The target is annotated as the small ribosomal subunit protein bS16 from Bacteria, and the binder is a 66-residue minibinder.

Target sequence: MIKLRLKRFGKKQEASFRLVAMEASVRREGRPLEVLGFYNPRNKETRLETEAIRRRLEQGAQPTETVRHLLQRGGLLPKPERPVGLALHIQGRPSQVQRAAQLVELLRPLWSTGEPVTATDLTTALTALDTGRGQEHQDLGNTVLARSQAGRLLRPRTLRQKAYVEAIEGHALTFALGPAGTGKTFLATILAVQMLNARKVERLILTRPAVEAGERLGFLPGDLQRKVDPYLRPLYDALHMLLGQERTATLLEKGIIEVAPLAYMRGRTLPDAFIILDEAQNTSPAQMRMVLTRLGDNSRMVITGDPSQADLPRHQRSGIDEAKAVLKGVEGVAMIELTGADVVRHPLVQHIVEAYGRFDQQNRQALVTAGRFVERRRR
Starting binder sequence, the first parent: DDDEEVEAAMIRALEVALNAVNRARADPVRHKPGDPDLPPFDPDDPDGPPPFTAVLMTEAQARRLS

The predicted pose of the binder on its target:
């Protein structure tokens, strides 16, 4: 049996080592079969004869524990899948340390499963600590809605997102209002797919008001509409994540998933369906009233929109604004408002948004100063 | 508000540290923690408590600090 071992070279306190191949039966002082490298433990200098080491490993040579670690660092052996003991060292004022430790523990469902931890996750947990809602946050961490095709666990990331999911499950009609990135359409799509897979509904109907710029092309077949309408891309991406590309295409062809403009809902009653009206800030009151009255037996409707993104003429009231006022307090209707606190972003994206926000604030201050000078100079 | 700025700094440090945990668990060879560079004190207040720091290390490295 051939071993790969370090052979000492130099003085006791100034030792350096040669990496050698040796017969296992040969004494330490014996002649090596081959010199494969050098290691200096004082400065960590390492020199590996890569191809010669690979040949010996392929021939069944057995590295000692120390050599194994050197080869792992050098990329010649895979590191063990068993984790090295890890510690999170926190220091600071005692109150900061205690608070940070509690935060870390509340977020265990994320970092123990390899899920990214975002600023929103941290602020959600911190709010829960500060308001005595630690149990509700633990319940959030245990809520799993689905597994993506890539195996990732899909869950609500904030207490309001969890309340939104529960509202959809408990009401025939749910409104979700909030800025982009709060998960209002994504979470609804997850639940729609879950209900379809569980056979609680027979169809998914995904609709939105037509964009003014795209109306000149008329209505296109479903696959062409998917290719040319940028508002539909995120929805198809969500469906592909949940169902896979081939199954999504099949369900679209069979009409089990329908993607249609809002006008196609007129005159229909939609039974046994999960209905998502996306971009609802762009509906008129008449359009909103029309779609709400299409709700049939054993159906569920989710209305998602961002009031700040309305693209209606100035004199025209949004259908969301009217419906919010009219339907207040109506049994079977839930109203969920998501905010910037519910936006979940990649950490780098959050830092980018913060940087541009500071830049925009500086520009607004400059425009206010310039505007004051311009007005002073008017005739 | 000072309290909000301190809180935001803590959140950012924890975000970095917890995602380092995720990377180290997913690929231990590539993301092994190095020696930590922890300041023992605030240079502007040398008698005060240490600045807030959250750093991923090995258990062996953590034992050497205590």
């Amino acid at each position: 049996m051939i071993k790969l071992r370090l052979k000492r070279f130099g003085k006791k306190q100034e030792a350096s080592f040669r990496l050698v191949a040796m017969e296992a039966s040969v004494r330490r002082e014996g002649r090596p079969l081959e010199v494969l490298g050098f290691y200096n433990p004082r400065n960590k200098e390492t020199r590996l004869e890569t191809e010669a080491i690979r040949r010996r490993l392929e021939q069944g040579a057995q590295p000692t524990e120390t050599v194994r670690h050197l080869l792992q660092r050098g990329g010649l052996l895979p590191k063990p899948e068993r984790p090295v003991g890890l510690a999170l060292h926190i220091q600071g004022r005692p109150s900061q340390v205690q608070r940070a430790a509690q935060l870390v523990e509340l977020l265990r469902p994320l970092w123990s499963t390899g899920e990214p931890v975002t600023a929103t996750d941290l602020t959600t947990a911190l709010t829960a600590l500060d308001t005595g809602r630690g149990q509700e946050h633990q319940d959030l961490g245990n809520t799993v809605l689905a597994r993506s095709q890539a195996g990732r666990l899909l869950r609500p990331r904030t207490l309001r997102q969890k309340a939104y999911v529960e509202a959809i499950e408990g009401h025939a009609l749910t409104f979700a209002l909030g800025p982009a990135g709060t998960g209002k359409t994504f979470l609804a799509t997850i639940l729609a797919v879950q209900m379809l897979n569980a056979r609680k509904v027979e169809r998914l109907i995904l609709t939105r008001p037509a964009v003014e710029a795209g109306e000149r092309l008329g209505f296109l077949p479903g696959d062409l509409q998917r290719k040319v309408d940028p508002y539909l891309r995120p929805l198809y991406d969500a469906l592909h994540m949940l169902l896979g590309q081939e199954r999504t295409a099949t369900l679209l062809e069979k009409g089990i998933i329908e993607v249609a403009p809002l006008a196609y809902m007129r005159g229909r009653t939609l039974p046994d369906a999960f209905i998502i009206l996306d971009e609802a800030q762009n509906t008129s009151p008449a359009q909103m009233r029309m779609v709400l009255t299409r709700l049939g037996d054993n159906s569920r409707m989710v209305i998602t929109g961002d009031p700040s993104q309305a693209d209606l003429p100035r004199h025209q009231r949004s259908g969301i604004d009217e419906a919010k006022a009219v339907l207040k307090g109506v049994e079977g209707v839930a109203m969920i408002e998501l905010t910037g606190a519910d936006v979940v972003r990649h950490p780098l994206v959050q830092h980018i948004v913060e940087a541009y926000g500071r830049f925009d604030q500086q520009n607004r201050q400059a425009l206010v100063t310039a505007g004051r000078f311009v007005e002073r100079r008017r005739r | 508000d000072d309290d909000e700025e301190v809180e935001a700094a803590m959140i950012r440090a924890l975000e970095v540290a917890l995602n380092a945990v995720n990377r180290a668990r997913a690929d231990p060879v590539r993301h092994k923690p190095g020696d930590p560079d922890l300041p023992p004190f605030d240079p502007d207040d040398p008698d005060g408590p240490p600045p807030f720091t959250a750093v991923l290390m090995t258990e062996a490295q953590a034992r050497r600090l205590s």

Every structure and effect described here is computed by a prediction model, not measured, and may not reflect real binding.

## Round 1: V21E + L38Y

Two nonpolar residues of the binder change together. Val21, on the first helix, only grazes the target's Trp111. Leu38, in a loop, rests against the target's His89. The mutations bring a negative charge to position 21 and a larger aromatic ring to position 38.

The pair is strongly disfavored by the calculation, and the parent sequence stays as it is. The model finds no reliable placement for either new side chain. A charge facing Trp111 is a plausible cause, but the two mutations came together, so neither can be blamed alone.

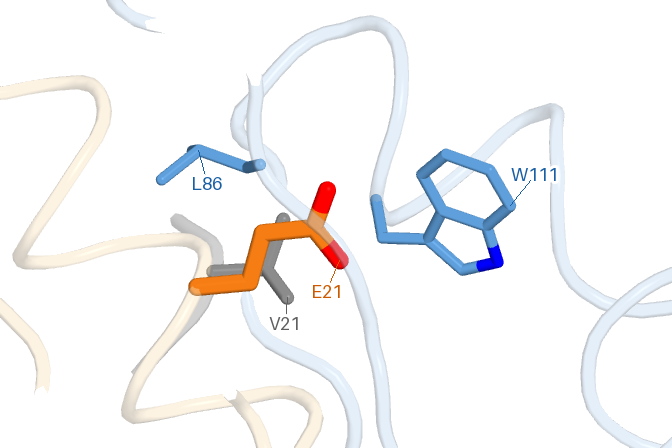
Close-up of V21E, laid onto the earlier design's pose, with the old side chain in gray, the new one in orange and the target's Leu86 and Trp111 in blue. Each close-up shows one of several predicted models, with close polar atoms joined by dashes; the text goes by what most predictions agree on, which may be fewer bonds.

## Round 2: L14K + E15D

These neighbors sit on the first helix. In the parent sequence, Leu14 fills a nonpolar pocket lined by the target's Ala100, Leu103 and Leu122. Glu15 lies against Thr118, Ala119, Leu122 and Pro347. Lysine puts a positive charge at 14, while aspartate keeps the charge at 15 on a shorter side chain.

Predicted binding is greatly reduced, so neither mutation is kept. Neither new residue can be placed with confidence. The likelier problem is the lysine, whose charge is a poor match for a nonpolar pocket, though this round does not separate it from E15D.

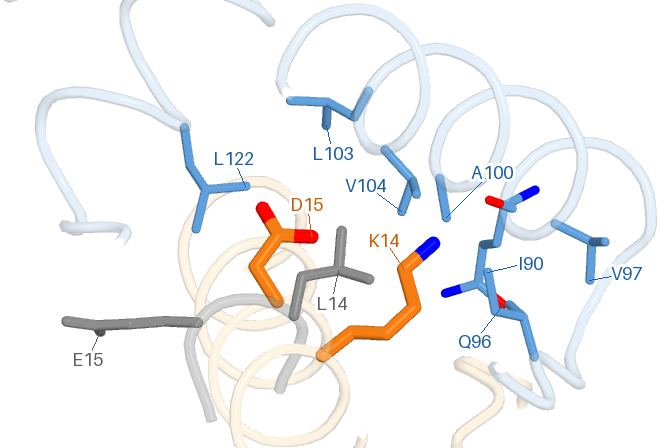
Close-up of L14K + E15D, laid onto the earlier design's pose, with the target's Ile90, Gln96, Val97, Ala100, Leu103, Val104 and Leu122.

## Round 3: M57E

Met57 is on the binder's second strand. Its backbone pairs with that of the target's Ala87, and its side chain lies against His89. The mutation replaces a flexible nonpolar side chain with a charged one.

The modelled interface deteriorates sharply, and methionine stays. Yet Glu57 keeps both the pairing with Ala87 and the contact with His89. The damage shows elsewhere: the binder shifts, and Glu15, Pro33 and Leu38 lose their contacts with Pro347, Leu86 and His89 respectively. The local contacts do not explain the result, although a charge replacing a nonpolar group may contribute.

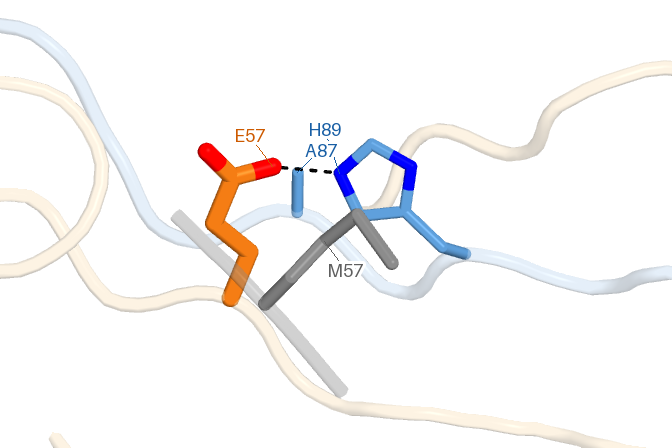
Close-up of M57E with the target's Ala87 and His89.

## Round 4: L14F

Position 14 is tested again, this time alone. Leu14 still touches Ala100, Leu103 and Leu122, and phenylalanine offers a larger, aromatic, equally uncharged side chain.

The mutation ranks worse than the parent sequence, which is retained. Phe14 actually reaches more of the target, adding Leu88, Ile90 and Val104 to the old contacts. Meanwhile Glu15 loses Ala119, Leu18 loses Val104, and Glu59 loses Leu86. The extra bulk probably crowds its surroundings, so a gain at one position is paid for at others.

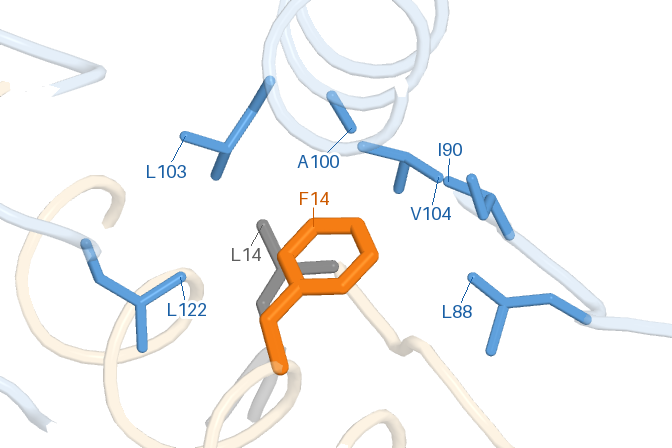
Close-up of L14F with the target's Leu88, Ile90, Ala100, Leu103, Val104 and Leu122.

## Round 5: R30L

Arg30 lies on the binder's first strand and makes no lasting contact with the target. Leucine removes its positive charge and leaves a nonpolar side chain.

The mutation is favored by the calculation, and R30L is carried forward in the new parent sequence. Leu30 now sits against the target's Leu88 and Ala101. The binder also shifts: Val21 meets Trp111, Asn22 hydrogen-bonds to the backbone of Gly114, and Asp27 forms a salt bridge with Arg108. Arg25 gives up its contacts at Ser112, and Pro33 its contact with Leu86. A nonpolar side chain likely suits this nonpolar patch better than a charged one.

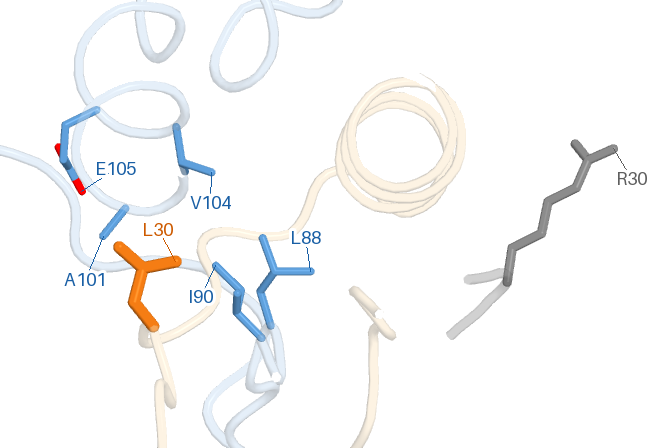
Close-up of R30L, the old binder laid onto the new pose, with the target's Leu88, Ile90, Ala101, Val104 and Glu105.

## Round 6: L30R + G34R

The first mutation restores the original arginine at position 30, giving up the contacts with Leu88 and Ala101. The second puts another arginine at Gly34, farther along the same strand, where glycine just skims the target's Gly92 and Pro94.

The predicted effect is negative, and Leu30 and Gly34 both remain. Neither arginine holds a stable contact with the target. The pose shifts, and the contacts that Val21, Asn22 and Asp27 made in the previous round disappear. This agrees with a preference for a nonpolar residue at 30, but the share due to G34R is unknown.

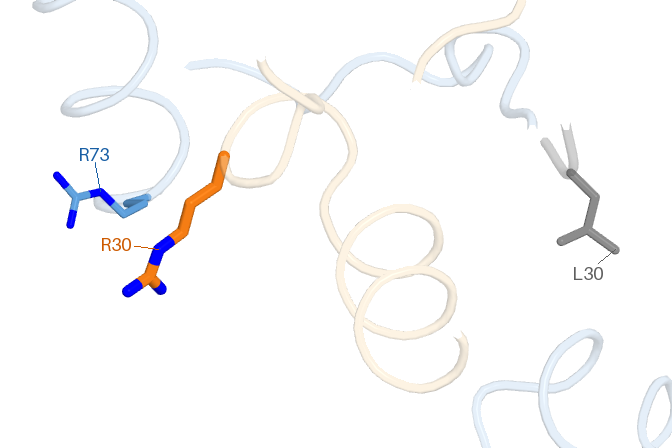
Close-up of L30R, the old binder laid onto the new pose, with the target's Arg73.

## Round 7: V55E

Val55 sits in the middle of the second strand, where its backbone pairs with that of the target's His89. Glutamate exchanges its small nonpolar side chain for a longer, charged one.

Here the calculation is strongly against the change, and valine stays. The backbone pairing with His89 survives, but the pose moves. Val6 loses Gln96, Val21 loses Trp111, and Asp27 loses its salt bridge with Arg108, while Arg25 finds new contacts at Pro83 and Trp111. Keeping the strand pairing is evidently not enough; the added charge may be what unsettles the pose.

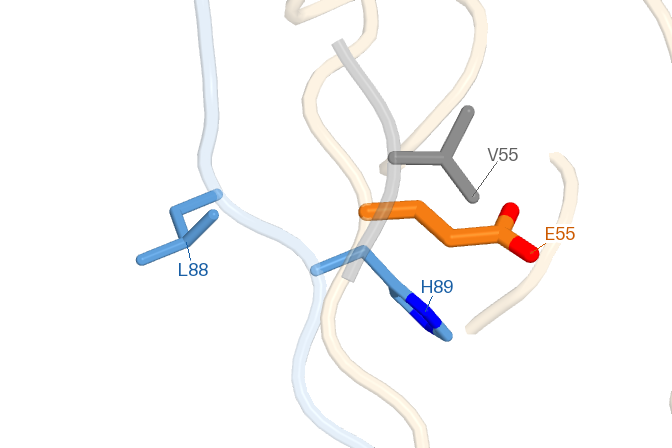
Close-up of V55E, the old binder laid onto the new pose, with the target's Leu88 and His89.

## Round 8: N22A

Asn22, near the end of the first helix, uses its side chain to hydrogen-bond to the backbone of the target's Gly114 and Glu115, and it also lies against Gly114. Alanine cannot make those side-chain hydrogen bonds.

Predicted binding is essentially unchanged, and the parent sequence keeps its asparagine. Ala22 touches Trp111 and Gly114, and Arg25 picks up a contact with Gly114. These contacts may make up for the lost hydrogen bonds.

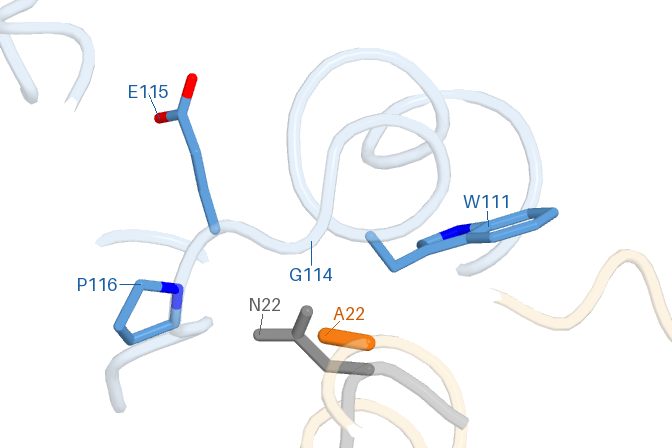
Close-up of N22A with the target's Trp111, Gly114, Glu115 and Pro116.

## Round 9: E15D + K32P

Glu15 now touches Leu122. Lys32, on the first strand, lies along the target's Val97. The mutations shorten the acid at 15 and place a rigid proline at 32.

The pair ranks worse, and neither mutation is adopted. Asp15 keeps Leu122, but Pro32 loses Val97 and only grazes Thr66. The pose shifts, Val29 moves to Tyr39 and Leu70, and the contacts of Leu14 with Leu122 and Val21 with Trp111 are lost. Proline's rigidity may disturb the strand, though E15D could also play a part.

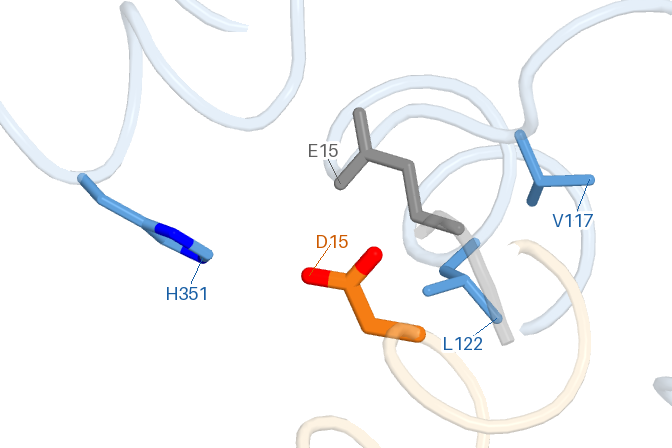
Close-up of E15D, the old binder laid onto the new pose, with the target's Val117, Leu122 and His351.

## Round 10: E7D + V55P

Glu7, on the first helix, forms a salt bridge with the target's Arg99 and touches Leu126, with the like charge of Asp130 nearby. Val55 pairs with His89 through its backbone. Aspartate preserves the charge at 7, and proline replaces valine at 55.

The modelled interface becomes much worse, so both mutations are dropped. Asp7 reproduces every contact of Glu7, whereas Pro55 loses the pairing with His89. On the first strand, Asp35 also loses its pairing with Gly92. Proline lacks the backbone NH that strands use for pairing, which makes V55P the likelier culprit, though not a proven one.

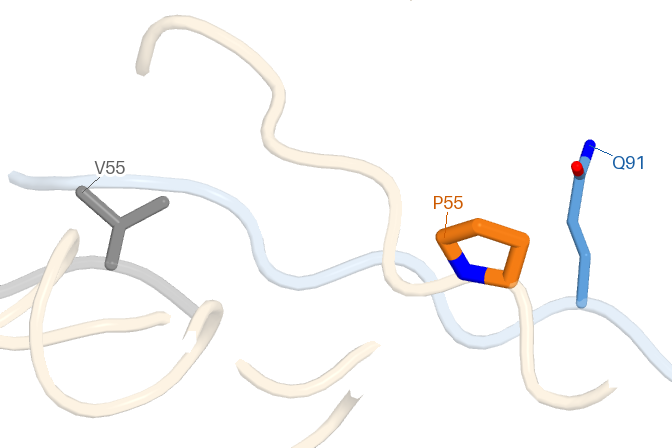
Close-up of V55P, the old binder laid onto the new pose, with the target's Gln91.

## Round 11: E15D + V21R

Glu15 touches Leu122, and Val21 lies against Trp111. The acid is shortened once more, and position 21 now receives a positive charge.

The calculation strongly disfavors the combination, and the parent sequence is unchanged. The model cannot place either new residue reliably. Position 21 has now carried each sign of charge, with a poor result both times. That hints at a need for a nonpolar side chain beside Trp111, but each charge arrived with a second mutation.

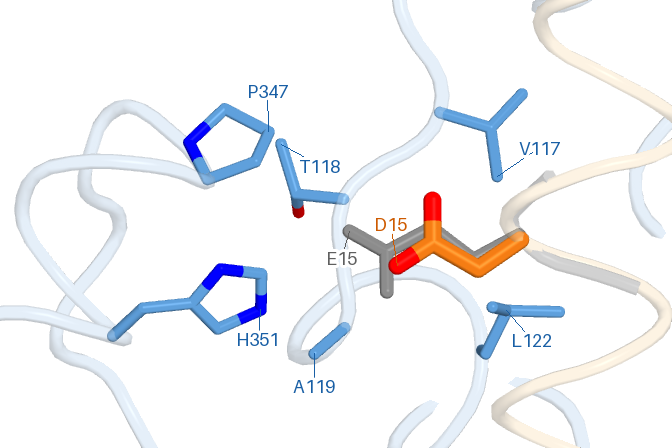
Close-up of E15D with the target's Val117, Thr118, Ala119, Leu122, Pro347 and His351.

## Round 12: V29T + L30I

Both residues lie on the first strand. Val29 pairs through its backbone with the target's Leu86 and Leu88, and Leu30 touches Leu88 and Ala101. Threonine is similar in size to valine but more polar; isoleucine is as nonpolar as leucine but differently branched.

Small as these changes look, predicted binding falls steeply, and Val29 and Leu30 stay. Both positions lose their lasting contacts with the target, and Val21, Asn22 and Asp27 lose theirs with Trp111, Gly114 and Arg108. The contacts show the strand's hold failing, but not which mutation is responsible.

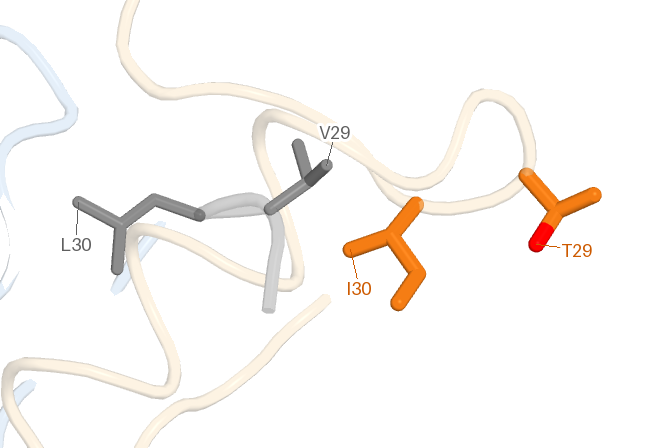
Close-up of V29T + L30I, the old binder laid onto the new pose, with no target residue close enough to be drawn.

## Round 13: G34E

Gly34 skims the target's Gly92 and Pro94. Glutamate adds a long, negatively charged side chain.

The mutation ranks worse, and glycine is kept. Glu34 finds no stable partner on the target. As the pose shifts, Pro33 reaches Leu86 and Leu38 reaches His89, but Val6, Val21 and Asn22 lose contacts with Gln96, Trp111 and Gly114. The shift may account for the loss; the contacts do not show why it occurs.

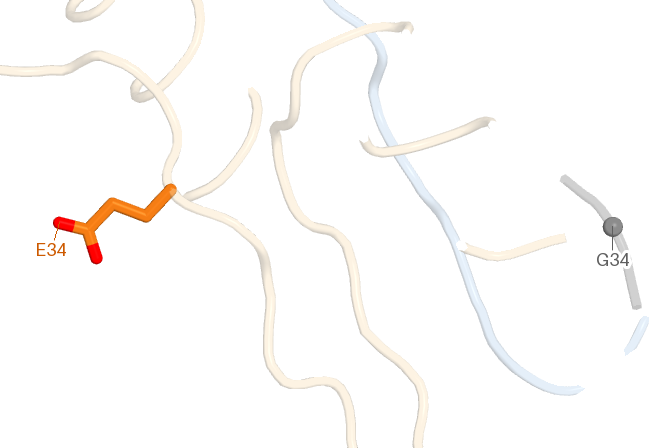
Close-up of G34E, the old binder laid onto the new pose, with no target residue close enough to be drawn.

## Round 14: A24E + P33I

Ala24, late in the first helix, has no lasting contact with the target. Pro33, on the first strand, lies against His89. The mutations add a negative charge at 24 and replace proline with a nonpolar residue common in strands.

The pair improves predicted binding, and both mutations join R30L in the parent sequence. Ile33 touches His89 and Gln91, and its backbone now pairs with Ile90 and Gly92. Lys32 gains a contact with Ile90, while Glu24 merely skims Pro83. Removing proline probably lets the strand pair more fully, but A24E has not been tested separately.

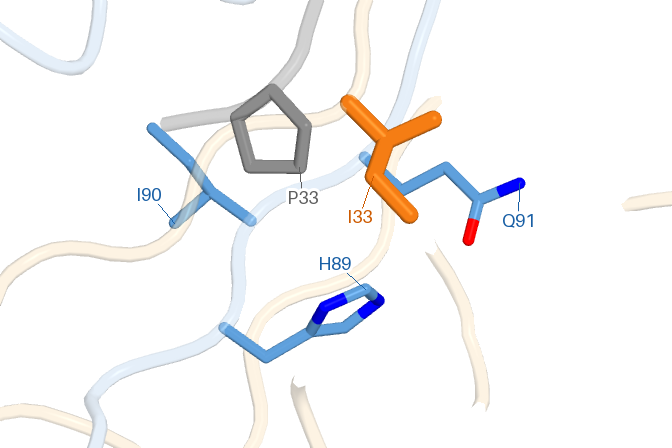
Close-up of P33I with the target's His89, Ile90 and Gln91.

## Round 15: G34E

The mutation from round 13 returns in the new parent sequence. Gly34 now lies near Gly92, Arg93, Pro94 and Val97, without firm contact.

This time the calculation shows no real difference, and glycine remains. Glu34 settles against Pro94 and Val97, while Glu15 loses a hydrogen bond to His351. Gain and loss may roughly cancel. The same mutation can evidently fare differently when the residues around it change.

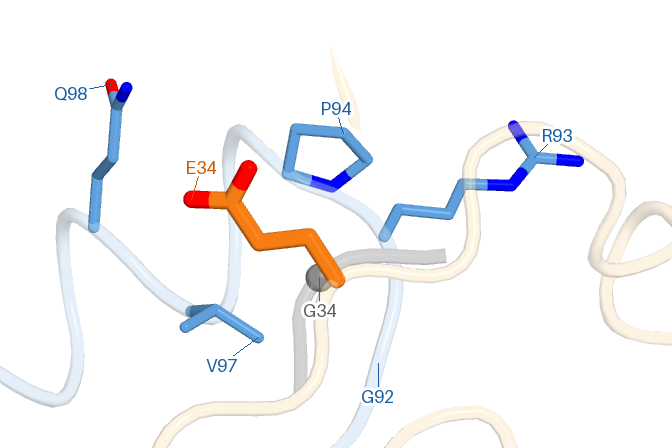
Close-up of G34E with the target's Gly92, Arg93, Pro94, Val97 and Gln98.

## Round 16: T58I

Thr58 ends the second strand and lightly meets the target's Gly85, Leu86 and Ala87. Isoleucine is larger and fully nonpolar.

The predicted effect is strongly negative, and threonine stays. Ile58 does make a firmer contact with Leu86, but the binder shifts: Ile33 loses His89, Leu38 loses Arg93, and Glu59 trades Gly85 for Ala87. The added bulk may force this rearrangement, though the contacts alone do not account for so large an effect.

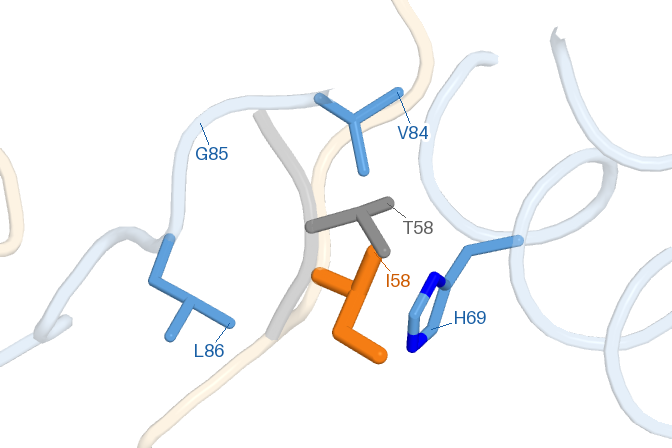
Close-up of T58I, the old binder laid onto the new pose, with the target's His69, Val84, Gly85 and Leu86.

## The best design and what this target wants

The overall best is the parent sequence from round 14, carrying A24E + R30L + P33I. It ranks far better than the starting design.

Best binder sequence: DDDEEVEAAMIRALEVALNAVNRERADPVLHKIGDPDLPPFDPDDPDGPPPFTAVLMTEAQARRLS

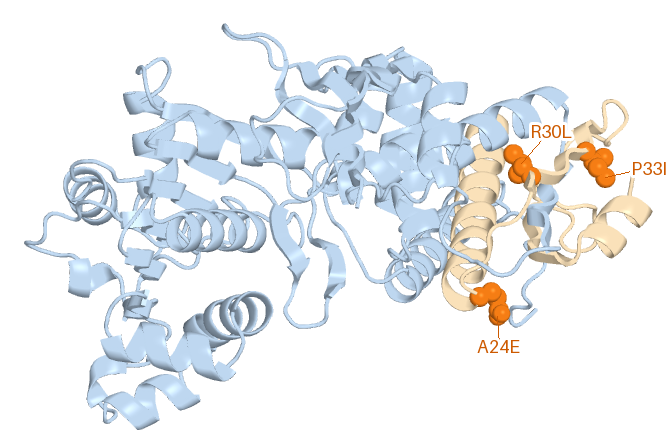
The whole final complex, with the target in pale blue, the binder in pale orange and the side chains that differ from the start as orange spheres.

The predictions favor a binder that holds the target in two ways. Its first helix presents nonpolar side chains to the target's helices, and its two strands pair with the target's strand residues from Leu86 to Gly92.

On the helix, position 14 favors leucine: phenylalanine alone ranks worse, and lysine fails badly in a pair. Position 21 appears to want a nonpolar residue beside Trp111, since both charged versions fail, though always with a partner mutation. Glutamate is the safer choice at 15, because every pair containing aspartate ranks worse, but E15D is never tested alone. At 22, asparagine and alanine are predicted to serve equally well. Met10, Ile11 and Leu18 also line this nonpolar surface, but they are never varied.

On the first strand, position 30 favors leucine over arginine. Isoleucine at 33 appears to help the strand pair, although its benefit is not separated from that of A24E. Val29 and Leu30 are best kept together, as their joint replacement is strongly disfavored. Glycine at 34 is a sound default, with glutamate ranging from worse to neutral depending on the parent sequence.

On the second strand, the predictions favor valine at 55, methionine at 57 and threonine at 58. A charge at 55 or 57 is costly even when the backbone pairing survives, and isoleucine at 58 is costly despite a firmer contact.

The main things to avoid are charges at nonpolar contact positions, proline where a strand must pair, and extra bulk that shifts the pose. A new contact is not a gain in itself; what matters is whether the rest of the predicted interface holds.